The target is a bacterial acylphosphatase.

Target sequence: MRSVKLKIYGKVQGVYFRVHTQENARQLSLNGYVKNCPDGTVEALAEGDDKNVEAFIEWCRKGPIEASVLRVDIHESTVKNYSGFAILRD

Starting binder sequence: MREERRREAEELYRLSKRSLYRHGLAFIRRRGRRPSPALLRFVDRFSIAQARRQFFDYLLGRPLSQDERDRRIMRMLRHLRRAIRRFAR

Structure prediction before any mutation:
């Protein structure tokens, strides 16, 4: 069981990043959230099986088809037992 | 008509079409299927139709927040998955 928080830099807002991140996380049975940040980055938290967390990180390095991901900052986090994977609005 | 607004609508069209098509192909693959040419044409036509609707809604309507654009594409993705499941053959 692993939890990571990602900060994703690049052309990552306005390209359905949050929608596709939620879909990928759910396919990987990961819980957590994704949101747009005021600074133009995307923040995601994913917790679940170690291998699936790694697969999620690799997906985020690529992003959806219209995104241009320049950098992903990764921070280990404590497991908080989120229920499901949510898009945080606002 | 303002050229900037039309250009933004064209970008939304392209984004939505590509997002739907890519998702449809990924969904087919996750179900263990290789897509037939007929299924590929169906996904392409569906993606074009929905993206065209987005184009005109944007061009003729109010500015949409990122949250509203996300909700709309999520609805279209659900409809696409349902349509793929019902596809004959």
């Amino acid at each position: 069981m692993r939890s990571v928080k990602l900060k994703i830099y690049g052309k990552v807002q306005g390209v359905y990043f949050r929608v596709h991140t939620q879909e990928n996380a759910r396919q990987l049975s990961l819980n957590g959230y994704v949101k747009n940040c005021p600074d133009g980055t995307v923040e995601a938290l994913a917790e679940g099986d170690d291998k699936n967390v790694e697969a999620f990180i690799e997906w985020c390095r690529k992003g959806p088809i219209e995104a241009s991901v320049l950098r992903v900052d990764i921070h280990e986090s404590t497991v908080k037992n989120y229920s499901g994977f949510a898009i945080l609005r606002d | 008509m303002r050229e900037e607004r039309r250009r933004e609508a064209e970008e939304l069209y392209r984004l939505s079409k590509r997002s739907l098509y890519r998702h449809g192909l990924a969904f087919i693959r996750r179900r263990g299927r290789r897509p037939s040419p007929a299924l590929l044409r169906f996904v392409d036509r569906f993606s074009i139709a929905q993206a065209r609707r987005q184009f005109f809604d944007y061009l003729l309507g109010r500015p949409l927040s990122q949250d509203e654009r996300d909700r709309r594409i999520m609805r279209m993705l659900r409809h696409l998955r349902r349509a793929i499941r019902r596809f004959a053959r």

All structures and binding outcomes here are computed, not measured.

Problem: In helix 1 of the starting binder, our parent sequence, Arg30 forms a salt bridge with target Glu23 and both packs against and hydrogen bonds to target Gln27. Estimate whether R30H improves, impairs, or maintains binding.

Solution: It likely impairs binding, so Arg30 stays. Histidine makes no lasting contact with the target. Shorter and mostly uncharged, it probably cannot replace arginine's reach or its attraction to Glu23.

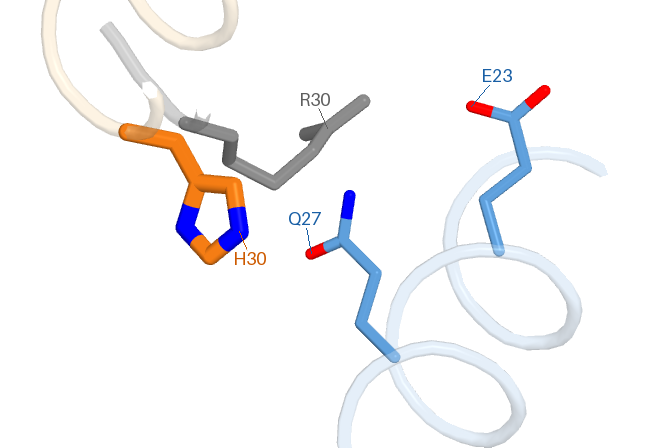
R30H beside target Glu23 and Gln27, with the old side chain gray, the new one orange and target residues blue. These views use one predicted model apiece and draw its polar contacts as dashes; the text follows the consensus of the predictions, so the two can differ.

Problem: Ile73, in binder helix 3, packs against target Tyr16 and Val19. Would the I73M mutant be expected to outcompete the parent sequence for the target?

Solution: Plausibly not; they look evenly matched, and the mutation is not kept. Methionine touches the same two residues, so one hydrophobic side chain seems to stand in for another. Elsewhere, binder Ser19 loses contact with target Tyr16, and binder Arg30 loses its salt bridge.

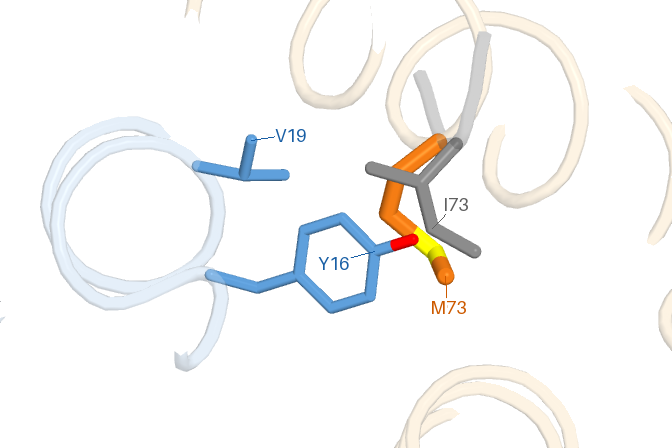
I73M with target Tyr16 and Val19.

Problem: Arg71, in binder helix 3, lies close to another positive charge, target Arg89. Is the R71E mutant predicted to be the better binder?

Solution: Yes, it is predicted better, and it becomes the parent sequence. Glu71 forms a salt bridge with Arg89, while binder Asp67 gives up its own bridge to that residue. Turning a repulsion into an attraction probably outweighs this loss.

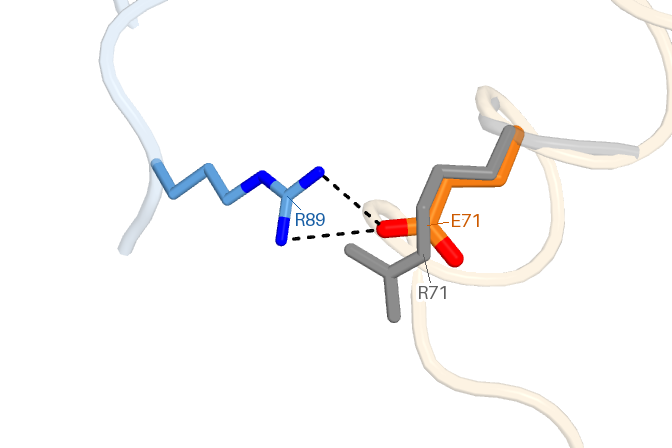
R71E with target Arg89.

Problem: Asp70, also in binder helix 3, forms a salt bridge with target Arg18 and rests against target Val19. What happens to predicted binding if we go with D70M?

Solution: It gets much weaker, and Asp70 stays. The mutant cannot be placed reliably on the target, so its contacts are unknown. A likely cause is that methionine, longer and uncharged, leaves Arg18 without one of its acidic partners.

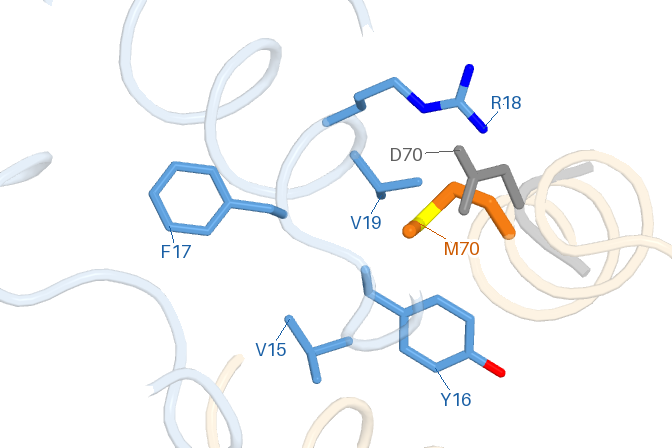
D70M overlaid on the parent sequence's pose, with target Val15, Tyr16, Phe17, Arg18 and Val19.

Problem: Leu15, in binder helix 1, packs against target Val15, Tyr16 and Glu66. Estimate whether L15V improves, impairs, or maintains binding.

Solution: It likely maintains binding, and Leu15 is retained. Valine reaches the same three residues, suggesting that a smaller aliphatic group suffices. A salt bridge from binder Glu11 to target Lys11 and a hydrogen bond from binder Gln54 to target Tyr16 also appear, without a clear benefit.

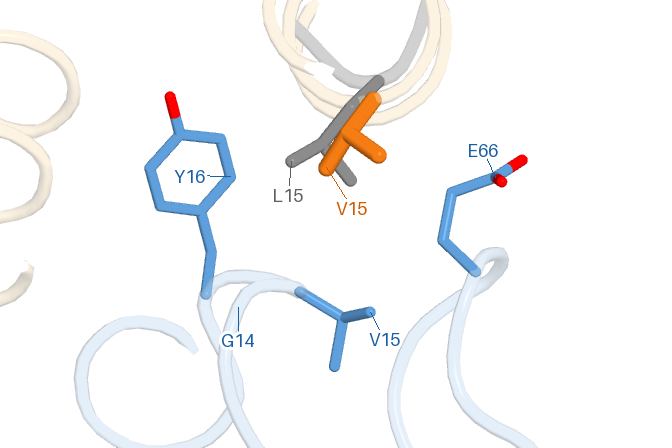
L15V with target Gly14, Val15, Tyr16 and Glu66.

Problem: Binder Ile73 lies against target Tyr16 and Val19. Would the I73F mutant be expected to outcompete the parent sequence?

Solution: Yes, plausibly it would, and I73F joins R71E in the parent sequence. Phenylalanine keeps both contacts and adds target His20. Its broad ring probably covers this partly aromatic patch better than isoleucine or methionine does. The hydrogen bond from binder Gln54 to target Tyr16 appears here too, though it came with no clear gain in L15V.

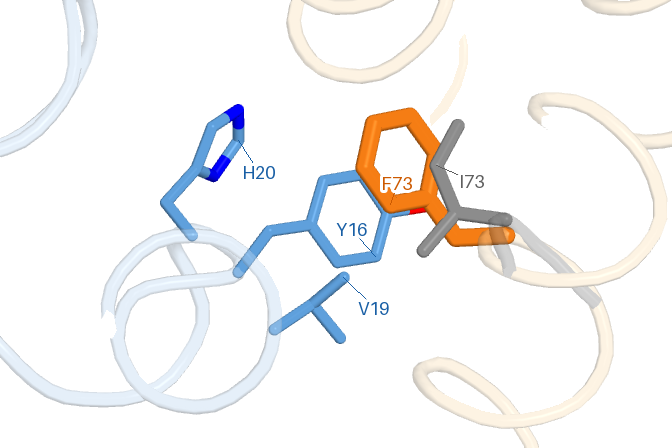
I73F with target Tyr16, Val19 and His20.

Problem: Arg22, in binder helix 1, only grazes target Ile65. Is the R22K mutant predicted to be the better binder?

Solution: No, it is predicted comparable, so Arg22 remains. Lysine packs against Ile65, but the swap preserves a long, positive side chain, and this contact seems to add little.

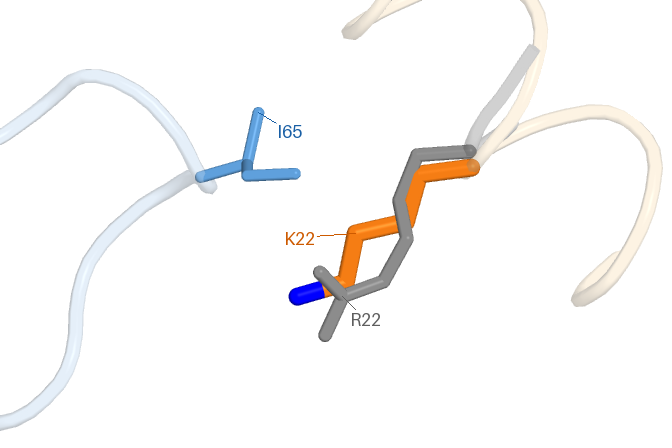
R22K with target Ile65.

Problem: Binder Leu15 sits against target Val15, Tyr16 and Glu66. What happens to predicted binding if we go with L15F?

Solution: It gets weaker, and the mutation is dropped. Phenylalanine touches the same residues, but the binder shifts on the target. Binder Ser19 and His23 gain hydrogen bonds to target Glu66 and His20, respectively. Meanwhile binder Arg18 loses its salt bridge to target Glu66, and binder Arg30 and Gln54 lose contacts with target Gln27 and Tyr16. A site that accepts leucine or valine may be too tight for a ring.

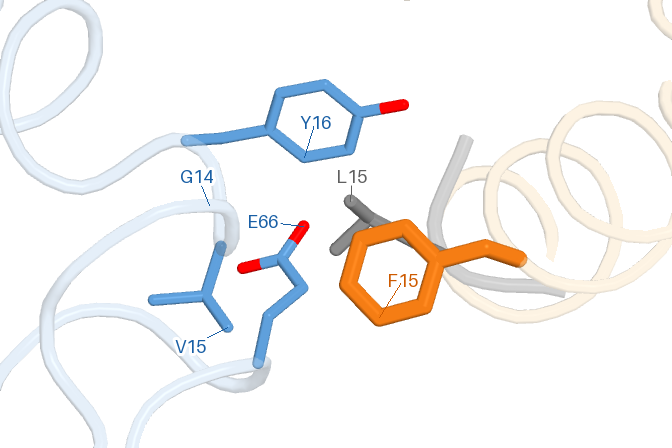
L15F with target Gly14, Val15, Tyr16 and Glu66.

Problem: Gln66, in binder helix 3, hydrogen bonds to the backbone of target Gly14, in a loop. Estimate whether Q66T improves, impairs, or maintains binding.

Solution: It likely impairs binding severely, so Gln66 stays. Threonine loses the bond and only brushes target Arg18, Asn36 and Asp90. Although polar, it is probably too short to reach Gly14. New contacts between binder His23 and target His20 do not compensate.

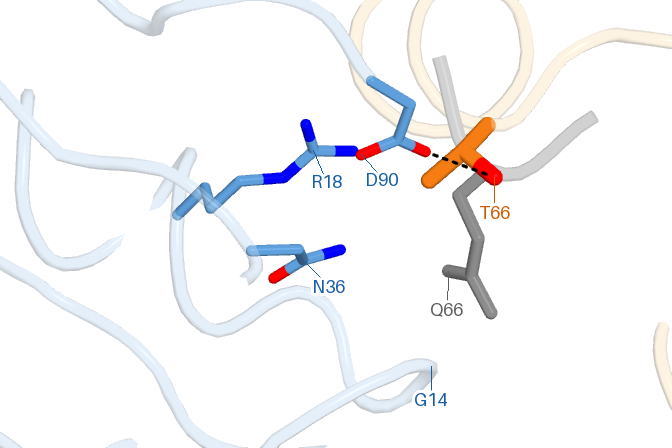
Q66T with target Gly14, Arg18, Asn36 and Asp90.

Problem: Consider the same binder Gln66, with its bond to the target Gly14 backbone. Would the Q66I mutant be expected to outcompete the parent sequence?

Solution: No, plausibly it would lose by a wide margin, and it is set aside. Isoleucine makes only glancing contact with target Arg18 and Asn36, and binder Asp67 loses its hydrogen bond to the target Asp90 backbone. Together with Q66T, this suggests that the site needs both length and a polar tip.

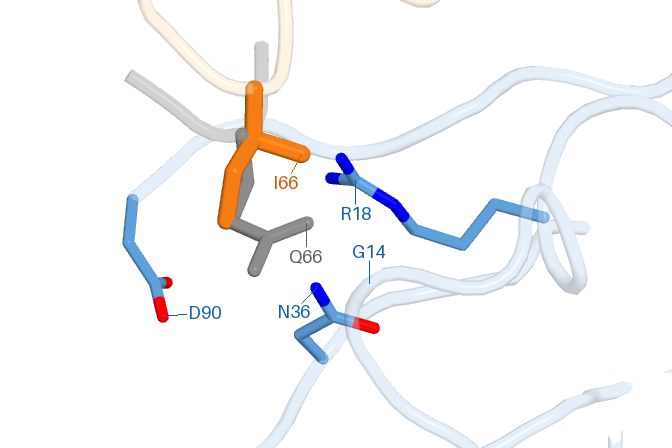
Q66I with target Gly14, Arg18, Asn36 and Asp90.

Problem: Leu77, in binder helix 3, makes slight contact with target Val19. Is the L77Y mutant predicted to be the better binder?

Solution: No, it is predicted far worse, and Leu77 stays. Tyrosine packs against target Glu23 and hydrogen bonds to it, while binder His23 gains contacts with target His20 and binder Asp67 regains its bridge to target Arg89. However, the hydrogen bonds from binder Gln54 to target Tyr16 and from Asp67 to the target Asp90 backbone disappear. The ring may disturb the fit, but the contacts do not clearly explain so large a drop.

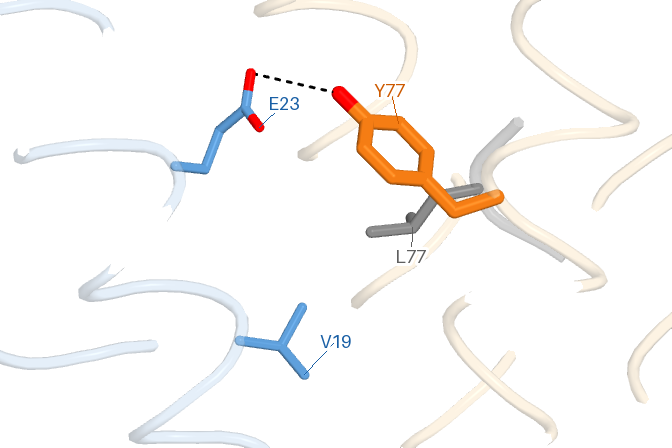
L77Y with target Val19 and Glu23.

Problem: Gln54, in binder helix 2, hydrogen bonds to target Tyr16. What happens to predicted binding if we go with Q54F?

Solution: It gets much weaker, so Gln54 is kept. Phenylalanine cannot make that bond and hardly meets Tyr16. The mutation seems to give up a polar interaction and add bulk without gaining useful ring packing.

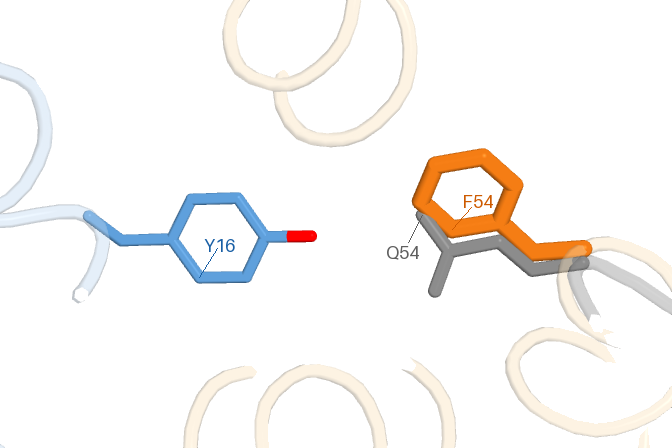
Q54F with target Tyr16.

Problem: Ser19, in binder helix 1, lightly touches target Tyr16, His20, Ile65 and Glu66. Estimate whether S19K improves, impairs, or maintains binding.

Solution: It likely impairs binding severely, and Ser19 stays. No reliable bound arrangement emerges for the mutant. Serine's light contacts may mark a confined space, too small for lysine even with an acidic residue nearby.

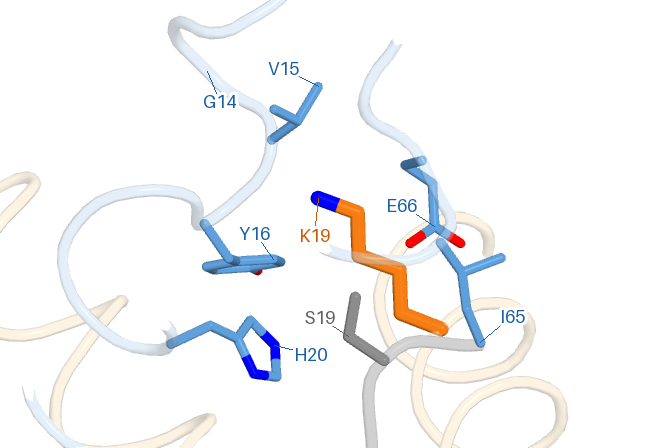
S19K with target Gly14, Val15, Tyr16, His20, Ile65 and Glu66.

Problem: Asp67, in binder helix 3, forms a salt bridge with target Arg18 and packs against target Arg89. It also hydrogen bonds to the backbone of target Asp90, despite their like charges. Would the D67E mutant be expected to outcompete the parent sequence?

Solution: No, plausibly it would lose, so Asp67 remains. Glutamate keeps both arginine contacts and avoids the nearby negative charge, but loses the backbone bond. Its extra methylene probably puts the carboxylate out of position, so matching the charge is not enough.

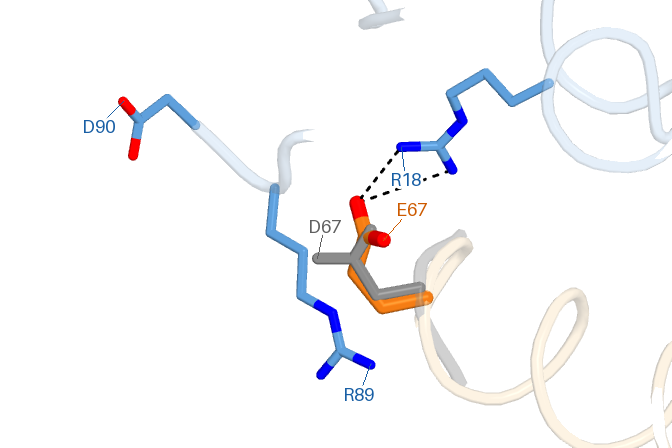
D67E with target Arg18, Arg89 and Asp90.

Problem: Arg81, in binder helix 3, forms a salt bridge with target Glu23. Is the R81L mutant predicted to be the better binder?

Solution: No, it is predicted far worse, and Arg81 stays. Leucine has no persistent target contact. Binder helix 1 also changes its contacts: Ser19 and His23 gain hydrogen bonds, but Leu15, Arg18 and Arg30 lose contacts with target Val15, Glu66 and Gln27, respectively. The Arg81 bridge may therefore help seat the whole binder.

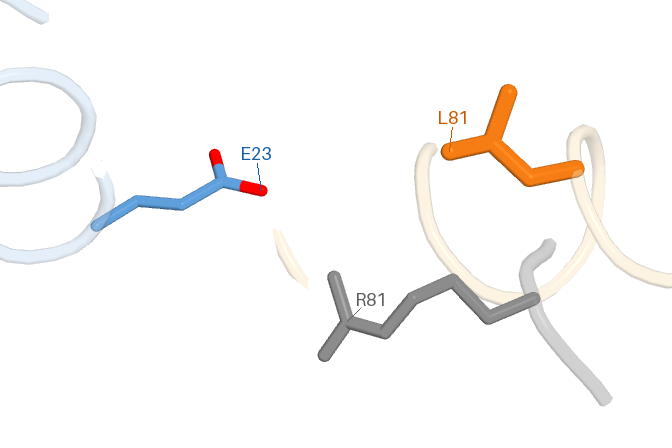
R81L with target Glu23.

Problem: Binder Gln66 reaches the target Gly14 backbone through a hydrogen bond. What happens to predicted binding if we go with Q66E?

Solution: Nothing really; it is roughly unchanged, and Gln66 is retained. Glutamate keeps the backbone bond, packs against Gly14 and adds a hydrogen bond to target Asn36. Unlike threonine and isoleucine, it shares glutamine's length and has a polar tip, which probably matters more here than charge.

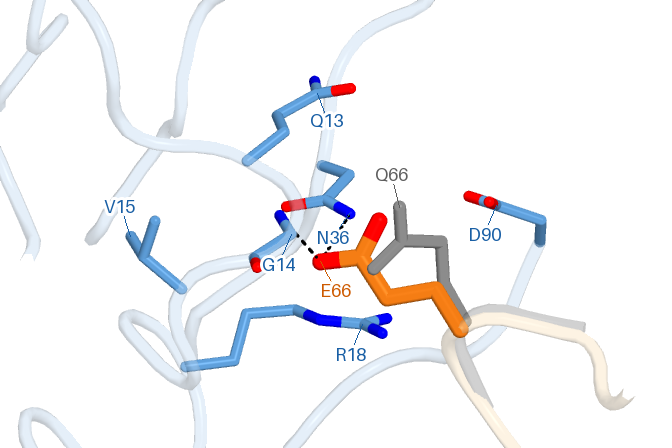
Q66E with target Gln13, Gly14, Val15, Arg18, Asn36 and Asp90.

The best design overall carries R71E+I73F and is predicted to bind far better than the starting binder, with a confidently modelled interface.

Final binder sequence: MREERRREAEELYRLSKRSLYRHGLAFIRRRGRRPSPALLRFVDRFSIAQARRQFFDYLLGRPLSQDERDERFMRMLRHLRRAIRRFAR

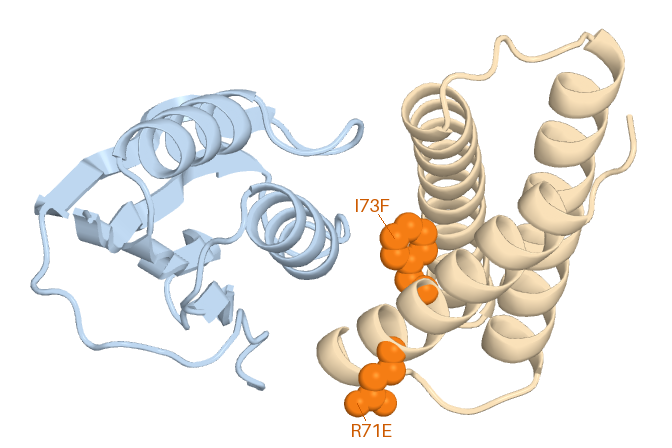
The final complex, with the target pale blue, the binder pale orange and the side chains changed by R71E+I73F as orange spheres.

The predictions favor a binder that surrounds a hydrophobic contact with well-placed charges. Target Tyr16, Val19 and His20 suit an aromatic ring at binder position 73, with binder Met74 alongside on target Val19 and Ile87. Target Arg18 and Arg89 call for acidic partners, supplied by binder Asp67, Asp70 and Glu71, with the shorter aspartate preferred at 67. Target Glu23 and Gln27 favor long, positive side chains, as in binder Arg81 and Arg30, and target Glu66 pairs with binder Arg18.

The modelled interface also relies on polar side chains of the right reach: glutamine or glutamate at binder position 66 for the target Gly14 backbone, and glutamine at 54 for target Tyr16. Binder position 15 suits leucine or valine, position 19 appears to need a small residue, and position 22 accepts arginine or lysine. The predictions argue against a positive charge facing target Arg89, rings at binder positions 15, 54 and 77, short branched residues at 66, and hydrophobic replacements for the salt bridges at 70 and 81.